# Side-chain swaps in an antibody Fv against a Chloroflexota phage protein

The target, a phage protein from Chloroflexota, offers a largely helical site on which leucine, isoleucine, valine and phenylalanine lie among charged and polar residues. An antibody must cover the nonpolar surface without stripping water from polar groups that it cannot pair with.

Target sequence, possibly one domain of the protein: MSVQENVLRAAEDGIKTLLNQAFAEKFTFDPITVEATIDHYGEDNLNIVVVYDGDCNQLDPEKLNRVSTELASILAVFGFHNMPTESYIDKKEYPEWVALMSQAPWEQED

Starting Fv: VH: QVQLQESGPGLVEPSGTLSLTCAVSGGSMSSGYWWTWVRQTPGTGLEWIGEIDSSGSTNYNPSLKSRVTISVDKSKNQFSLKLSSVIAADTAAYYCARLEKERRYMDYWGQGTLVTVSS VL: DIQMTQSPSSLSASVGDRVSITCRASQNIILYLNWYQQKPGKAPKLLINAAQLLYSGVPSRVSGSGSGTDFTLTISSLQSEDFATYYCQQFRSLPYTFGQGTKVEIK

Predicted starting complex, target first:
């Protein structure tokens, strides 16, 4: 296994509690998915997708950067030292996003 | 295999100074660790006292900081605790331990030594 | 200082029982929590690092879960060597602080 299950769980639990602390009750963050990936250098990494419900104008990029930095510190305790890829999807756009990501390219007609 | 062993007087008079030494064997005091003192009483439970690294840098529990000195002697592979102006509440089992800096856990502990403060 | 509160303070159980011990932090400690086991006359022994990482040599019937402020230590099938006192300890900020302990006794 290229990325341990403990690292995946730590990333999910860690980012959830960090986001909830950083944005108080102005947002909900659900679902959060974490998947093991291989980056373009062939090294193990994580892809984190966060679905948020709240005013996107209040999704402060400086707070998001601090969340990412502290998540990296947590993951280092678990022996993981690469920076995860994080994507933030508006809940209103999530069904369309899921539909696009589940289509094979040859199934798309236009 | 790293082993830690506390030593020092088991009885201290009130207002005196508690003085303990922890001898480290089976490994050297390297830069990746904090060398730590923890005490335990029925009333306060486990309480972190403070720590020192191989460079002599220290962190102390603020509740004890005015009375605590931790020091290291790398040539003897030892570190020590002094707690001044002791009172009855300082009666406890005292442990030394090694704290790993990256993962921040205490993996090796001494056996513990009981220190009683009595008149 | 971050206060750590364990529940229950003691419990009685039989060999084979599933037991759970909770630990609550007064503020968010994310995953910065260790669990220790202590038997009478002995130093504490590390069981779990960072809420969920089993330390070397710890049996798989011991597990940890939780994040943020609420954490659980679970022993899925209690064995005779598991009768001990269990402590949680936060390591997010100095001073490091411990829970008051949970004593697991034979019924």
């Amino acid at each position: 296994m290229s990325v341990q299950e403990n690292v995946l769980r730590a990333a999910e639990d860690g980012i959830k509690t960090l986001l909830n602390q950083a944005f108080a009750e102005k947002f909900t963050f659900d679902p959060i998915t974490v998947e093991a990936t291989i980056d373009h250098y062939g090294e193990d990494n994580l892809n984190i997708v966060v679905v948020y419900d709240g005013d996107c104008n209040q999704l402060d990029p400086e707070k998001l950067n601090r969340v990412s930095t502290e998540l990296a510190s947590i993951l280092a305790v678990f022996g993981f030292h690469n920076m995860p890829t994080e994507s933030y999807i508006d809940k209103k756009e999530y069904p369309e996003w899921v539909a696009l990501m589940s289509q094979a390219p040859w199934e798309q007609e236009d | 295999q790293v082993q830690l062993q506390e030593s020092g007087p088991g009885l201290v008079e009130p207002s005196g100074t508690l003085s303990l030494t922890c001898a480290v064997s089976g490994g050297s005091m390297s830069s990746g660790y904090w060398w730590t003192w923890v005490r335990q009483t029925p009333g306060t439970g486990l309480e972190w006292i403070g720590e020192i690294d191989s460079s002599g840098s220290t962190n102390y529990n603020p509740s004890l900081k005015s009375r605590v000195t931790i020091s290291v002697d790398k040539s003897k592979n030892q570190f020590s605790l002094k707690l001044s102006s002791v009172i009855a509440a300082d009666t406890a089992a005292y442990y030394c331990a090694r704290l790993e800096k990256e993962r921040r856990y205490m993996d090796y502990w001494g056996q513990g030594t009981l220190v009683t403060v009595s008149s | 200082d971050i206060q750590m509160t364990q529940s229950p303070s003691s419990l009685s159980a039989s060999v084979g029982d599933r037991v759970s011990i909770t630990c609550r932090a007064s503020q968010n400690i994310i995953l910065y929590l260790n669990w220790y086991q202590q038997k009478p006359g002995k130093a504490p022994k590390l069981l779990i690092n960072a809420a969920q990482l089993l330390y070397s040599g710890v049996p798989s019937r011991v597990s940890g879960s939780g994040s943020g402020t609420d954490f659980t230590l679970t022993i899925s099938s209690l064995q005779s060597e598991d009768f001990a006192t269990y402590y949680c300890q936060q390591f997010r900020s100095l001073p490091y602080t411990f829970g008051q302990g949970t004593k697991v006794e034979i019924k």

All structures and outcomes described here are predictions from a structural model, plausible but unconfirmed by experiment. Numbering is sequential along each chain. Binder residues are marked VH or VL, and unmarked residues belong to the target.

The starting design, which is the first lead, engages mainly through its light chain. In CDR-L1, VL N28 hydrogen-bonds to target Q21, while VL I30, VL L31 and VL Y32 gather around I74. In CDR-L2, VL A50, VL Q52 and VL L53 rest against F78.

## 1. VL I30G and VL Q52Y

This candidate pairs VL I30G in CDR-L1 with VL Q52Y in CDR-L2 and comes out far behind the current lead in the prediction. VL I30 lies against target T17, L18, E70 and I74, and VL Q52 against F78. The candidate cannot be placed reliably on the target, so its new contacts are unknown. Glycine removes the side chain and loosens the backbone, a plausible cost, but its effect cannot be separated from the tyrosine's.

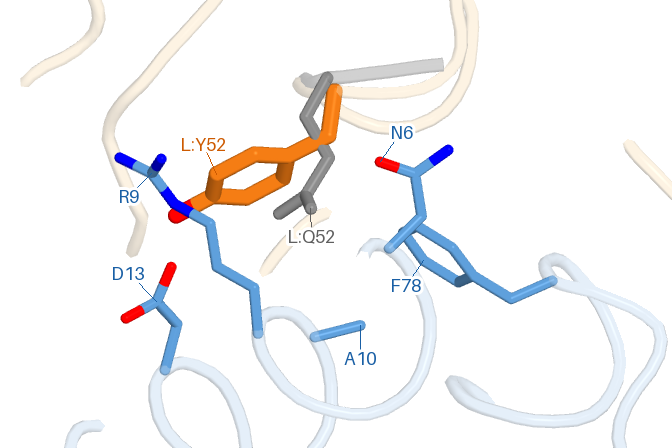
VL Q52Y overlaid on the lead's pose, with the old side chain in gray, the new one in orange, and target N6, R9, A10, D13 and F78 in blue. Throughout, dashed lines are the polar contacts of just the one model drawn; a bond that most other predictions lack is treated as absent in the text.

## 2. VL L31Y

The CDR-L1 swap VL L31Y is predicted to be very harmful. The leucine sits among target A10, I74 and F78, an entirely nonpolar set of partners. No dependable pose emerges for the tyrosine, whose rigid ring may be too large and whose hydroxyl may lack a partner here.

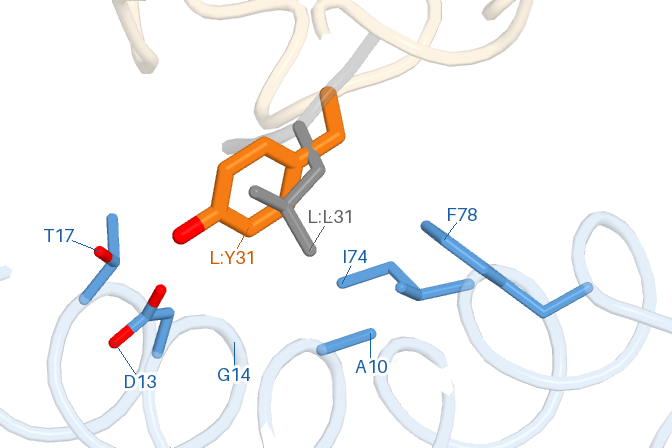
VL L31Y with target A10, D13, G14, T17, I74 and F78.

## 3. VL Y32R

With VL Y32R in CDR-L1, the candidate falls far behind in the prediction. The tyrosine rests on target I74, while the arginine's position is unresolved. A flexible, charged side chain is probably a poor substitute for an aromatic face against that hydrocarbon surface.

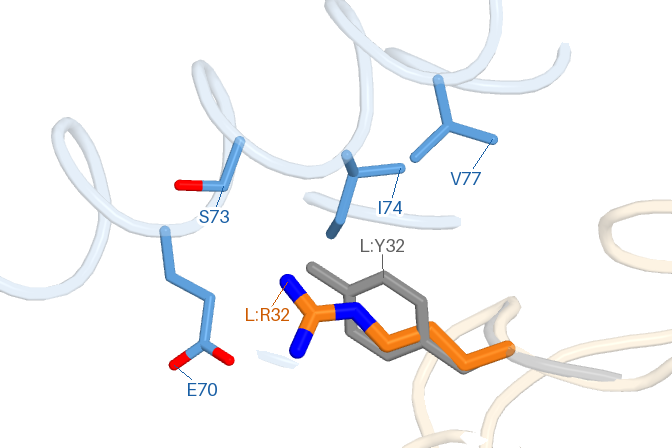
VL Y32R overlaid on the lead's pose, near target E70, S73, I74 and V77.

## 4. VL I30F and VL Q52S

Combining VL I30F with VL Q52S is predicted to be strongly harmful. Phenylalanine keeps VL position 30 hydrophobic but may crowd target L18 and I74, and serine may be too short to reach F78 as the glutamine does. Without a trustworthy pose, either swap or both could be responsible.

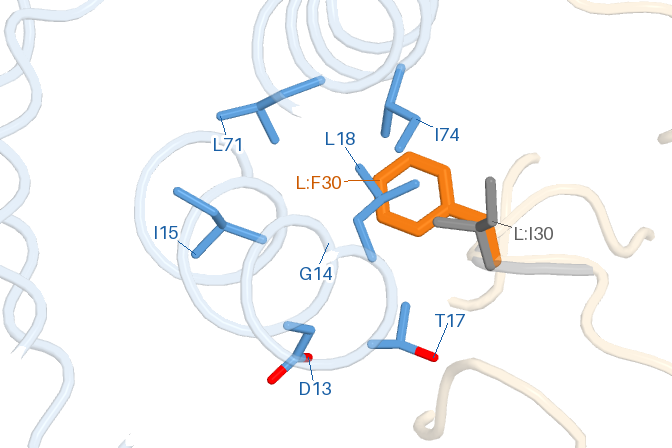
VL I30F superimposed on the lead's pose, among target residues including G14, T17, L18 and I74.

## 5. VL N49D and VL Q52S

The framework swap VL N49D, together with VL Q52S, comes out behind in the prediction. VL N49 only grazes target V77, and VL Q52 leans on F78. Aspartate would bring a charge to the edge of this nonpolar patch while serine would cover less of it. Both explanations are tentative, because the candidate's placement is uncertain.

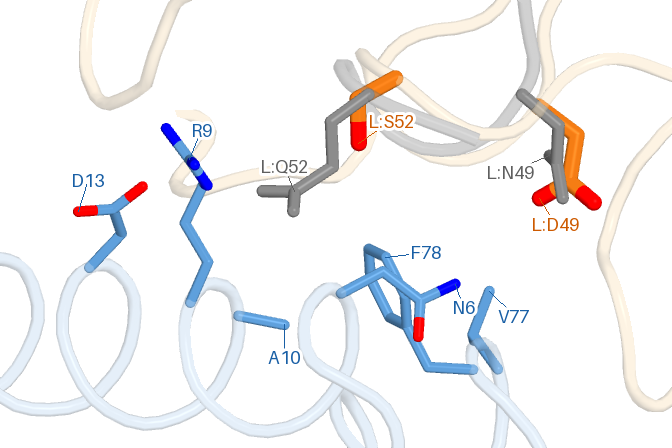
VL N49D and VL Q52S with target N6, R9, A10, D13, V77 and F78.

## 6. VL R92T

In CDR-L3, VL R92T is predicted to do considerable harm. The arginine makes only glancing contact with target Q21 and E70, and the threonine candidate has no settled pose. Such light contacts do not explain so large a loss, although a positive charge near E70 may supply a longer-range attraction.

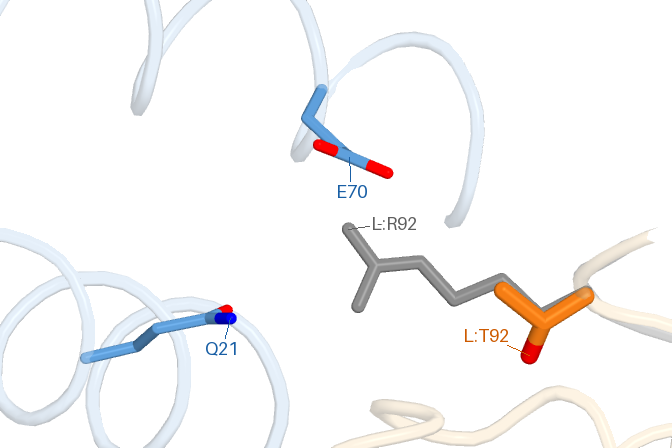
VL R92T overlaid on the lead's pose, beside target Q21 and E70.

## 7. VL Y32R and VL L53E

A candidate carrying VL Y32R and the CDR-L2 swap VL L53E lands far behind in the prediction. VL Y32 covers target I74 and VL L53 meets N6 and F78, so both swaps put charge where the lead touches nonpolar surface. No reliable complex results. Since VL Y32R is already very harmful alone, the glutamate's own effect remains unknown.

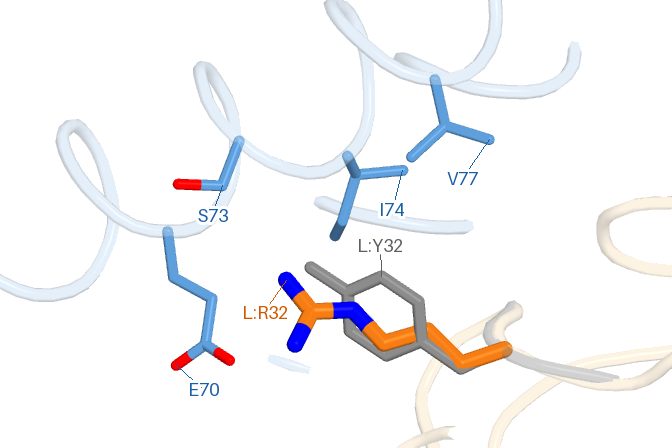
VL Y32R placed on the lead's pose, with target E70, S73, I74 and V77.

## 8. VL L31F

On its own, VL L31F is predicted to be harmful. The leucine's contacts with target A10, I74 and F78 give way to an uncertain pose. The setback is smaller than with tyrosine, which suggests that a ring fits poorly here and that a hydroxyl adds to the penalty.

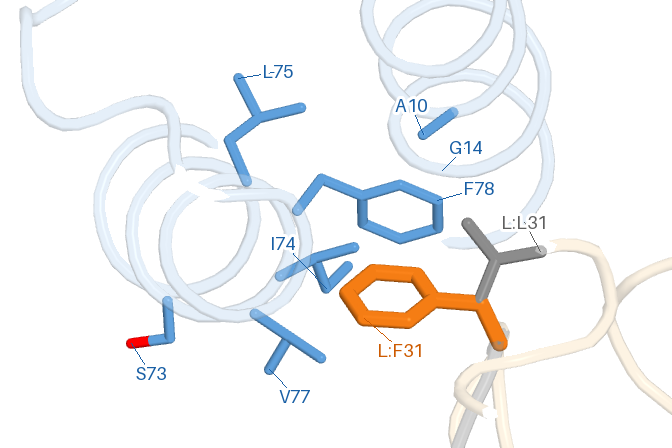
VL L31F overlaid on the lead's pose, among target residues including A10, I74, V77 and F78.

## 9. VH R103Q

The CDR-H3 swap VH R103Q comes out ahead in the prediction. Whereas the arginine merely brushes target V77 and G79, the glutamine settles against V77. A shorter, neutral side chain may be easier to accommodate beside a valine, since no charge has to shed its water. Elsewhere, VL N28 gains a hydrogen bond to the backbone of T17. This candidate becomes the current lead, and VH R103Q is carried forward.

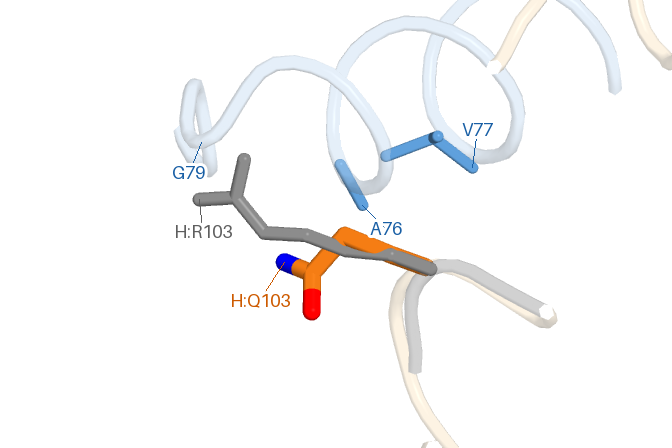
VH R103Q with target A76, V77 and G79.

## 10. VL N28H and VL I30T

Two CDR-L1 swaps, VL N28H and VL I30T, are together predicted to be very harmful. In the current lead, VL N28 hydrogen-bonds to target T17 and Q21, and VL I30 contacts G14, T17, L18 and E70. Histidine may not reproduce the amide's bonding geometry, and threonine offers less nonpolar surface. The candidate yields no credible pose to distinguish these possibilities.

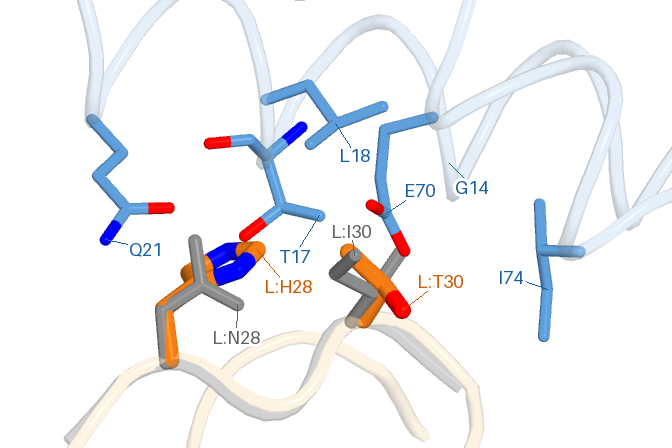
VL N28H and VL I30T superimposed on the lead's pose, with target G14, T17, L18, Q21, E70 and I74.

## 11. VL L31I

VL L31I leaves the candidate far behind the current lead in the prediction. Isoleucine matches leucine in size but branches one carbon closer to the backbone. Its contacts cannot be established, yet the result suggests that the space between target A10, I74 and F78 selects for shape as well as hydrophobicity.

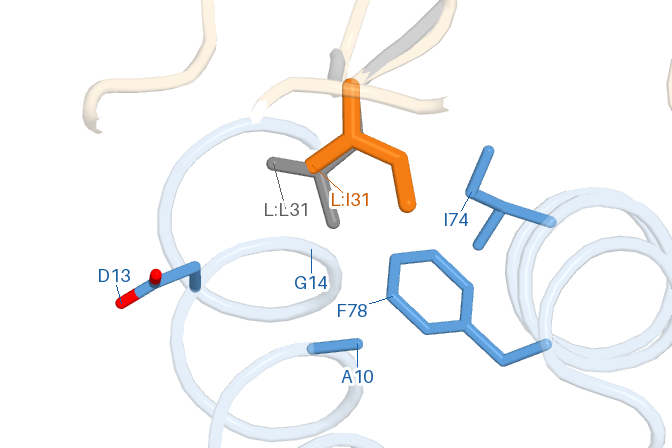
VL L31I overlaid on the lead's pose, near target A10, D13, G14, I74 and F78.

## 12. VL L53F

The prediction puts VL L53F, in CDR-L2, far behind. The leucine fits against target N6 and F78, whereas the phenylalanine candidate finds no well-defined position. Pairing a ring with F78 might seem attractive, but aromatic packing needs room and a suitable angle, which this spot may not offer.

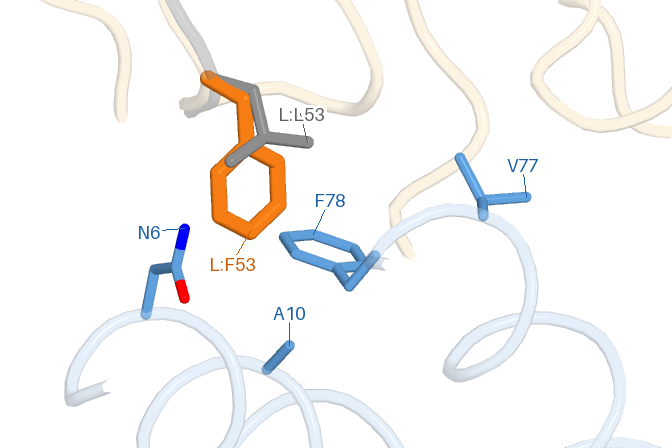
VL L53F placed on the lead's pose, with target N6, A10, V77 and F78.

## 13. VL I30T

Taken alone, VL I30T is predicted to be highly harmful. Threonine keeps the isoleucine's branching but is smaller and more polar, so it probably fills the space by target G14, T17 and L18 less well. The pose is again uncertain. This swap would suffice to explain candidate 10, leaving the effect of VL N28H open.

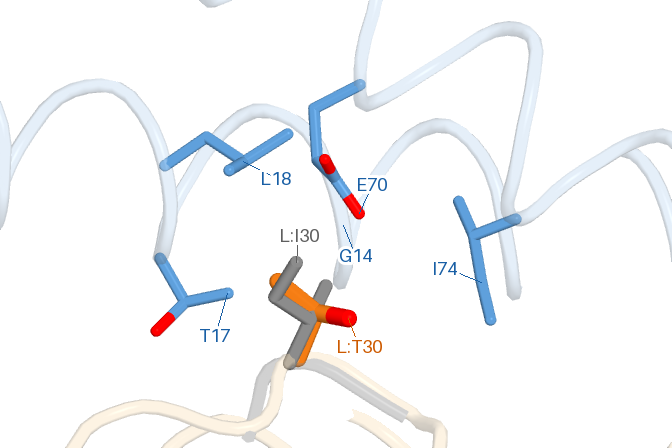
VL I30T overlaid on the lead's pose, beside target G14, T17, L18, E70 and I74.

## 14. VL L31I and VL F91W

Joining VL L31I to the CDR-L3 swap VL F91W gives a candidate that trails far behind in the prediction. VL L31 nestles against target A10, I74 and F78, while VL F91 only skims V77. The larger tryptophan does not rescue the isoleucine swap, and with no reliable pose, little more can be said about it.

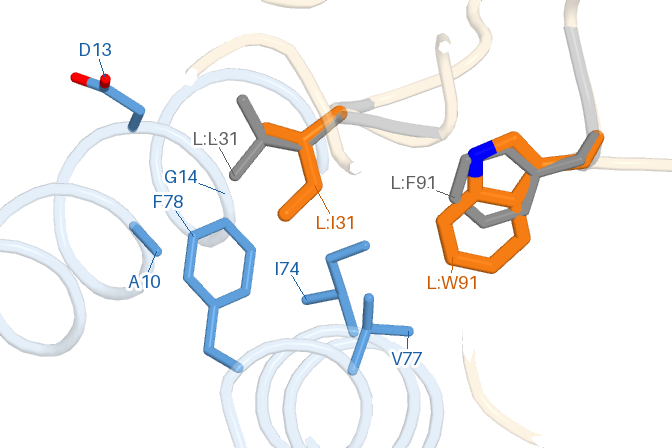
VL L31I and VL F91W superimposed on the lead's pose, with target residues including A10, I74, V77 and F78.

## 15. VL A50F and VL L53E

The CDR-L2 pair VL A50F and VL L53E is predicted to be severely harmful. Both original residues touch target F78, and VL L53 also meets N6. Phenylalanine may overfill a space suited to a methyl group, and glutamate would set a charge beside the target's ring. The new arrangement is unresolved, and neither swap is tested alone.

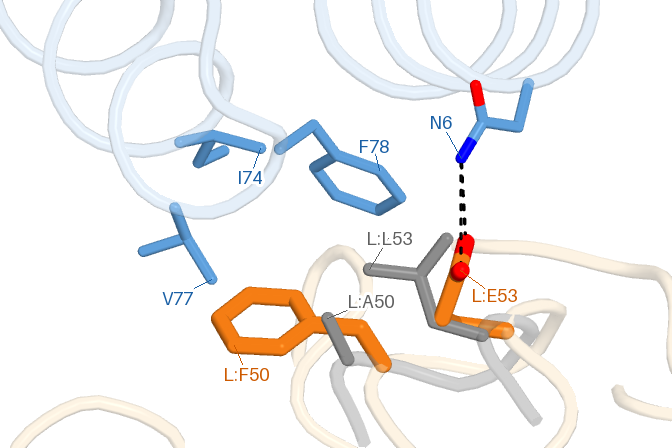
VL A50F and VL L53E with target N6, I74, V77 and F78.

## 16. VL Y32F and VL Q52Y

With VL Y32F in CDR-L1 and VL Q52Y in CDR-L2, the candidate comes out far ahead in the prediction. VL F32 stays against target I74 but gives up the hydrogen bonds that the tyrosine makes in the current lead, to E70 and the I74 backbone. VL Y52 keeps the glutamine's contact with F78, extends across R9 and A10, and hydrogen-bonds to the A10 backbone.

Elsewhere, VL R92 gains a salt bridge with E70, perhaps because removing the hydroxyl frees that carboxylate. Target T17 loses a hydrogen bond from VL N28 and its packing with VL I30. The broader coverage and the new charge pair plausibly outweigh these losses, though neither swap can be credited alone. VL Q52Y also appears in candidate 1, which points to the glycine as the likelier problem there. Both swaps are carried forward in the new lead.

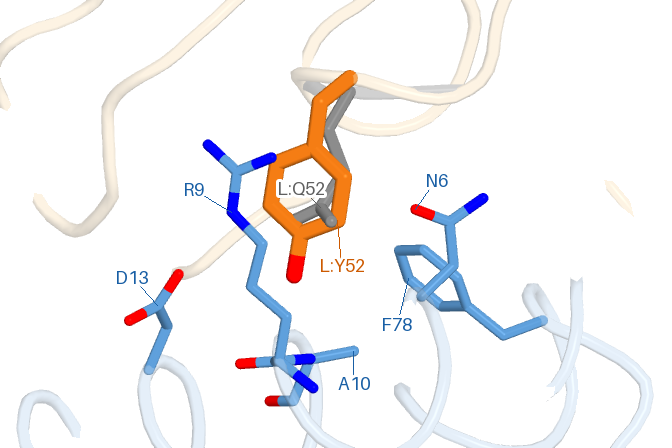
VL Q52Y with target N6, R9, A10, D13 and F78.

## 17. VH E102N and VL L53Y

Pairing VH E102N in CDR-H3 with VL L53Y in CDR-L2 is predicted to be very harmful. In the current lead, VH E102 hydrogen-bonds to target H81, and VL L53 rests on N6 and F78. The candidate cannot be positioned with confidence. The shorter asparagine may fail to reach H81, and the tyrosine may share the difficulty of VL L53F, but their contributions cannot be separated.

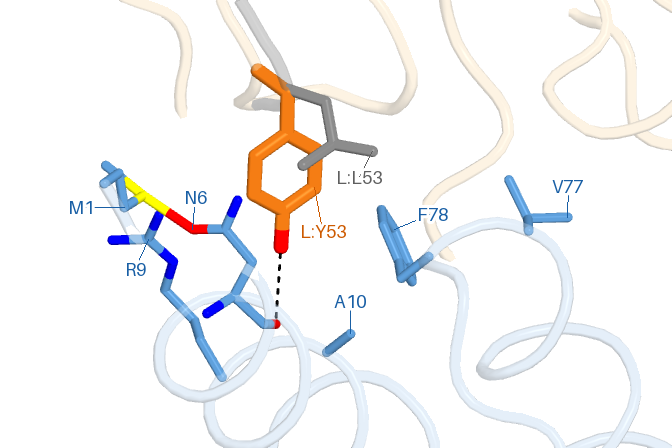
VL L53Y with target M1, N6, R9, A10, V77 and F78.

## The resulting design and what the target favors

The best design overall is candidate 16, which carries VH R103Q, VL Y32F and VL Q52Y. It comes out far ahead of the starting Fv in the prediction, and its interface is modelled with moderate confidence.

Final Fv: VH: QVQLQESGPGLVEPSGTLSLTCAVSGGSMSSGYWWTWVRQTPGTGLEWIGEIDSSGSTNYNPSLKSRVTISVDKSKNQFSLKLSSVIAADTAAYYCARLEKEQRYMDYWGQGTLVTVSS VL: DIQMTQSPSSLSASVGDRVSITCRASQNIILFLNWYQQKPGKAPKLLINAAYLLYSGVPSRVSGSGSGTDFTLTISSLQSEDFATYYCQQFRSLPYTFGQGTKVEIK

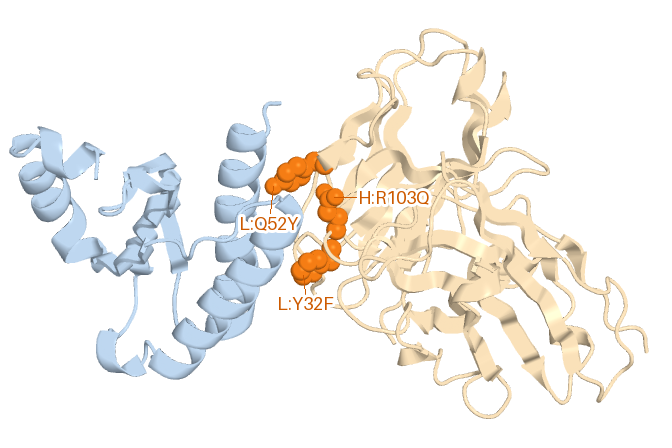
The whole final complex, with the target in pale blue, the binder in pale orange, and side chains that differ from the start as orange spheres.

The predictions favor a closely fitted nonpolar core over target I74 and F78. Its aliphatic members are isoleucine at VL 30 and leucines at VL 31 and VL 53, with a small alanine retained at VL 50. Aromatic rings are favored as a pair at two other positions: phenylalanine at VL 32 against I74, and tyrosine at VL 52 reaching from F78 to R9 and A10.

Around this core, the predictions favor arginine at VL 92 opposite E70 and neutral glutamine at VH 103 beside V77. The best design also keeps hydrogen bonds from VL N28 to Q21 and from VH E102 to H81, although neither residue is tested in isolation.

The swaps to avoid, according to the predictions, are rings at VL 31 or VL 53, isoleucine at VL 31, threonine at VL 30 or VL 92, and arginine at VL 32. Acidic residues at VL 49 or VL 53 also look unfavorable, though only paired swaps support this. Within the core, hydrophobicity alone appears insufficient, and each side chain also needs a shape that fits.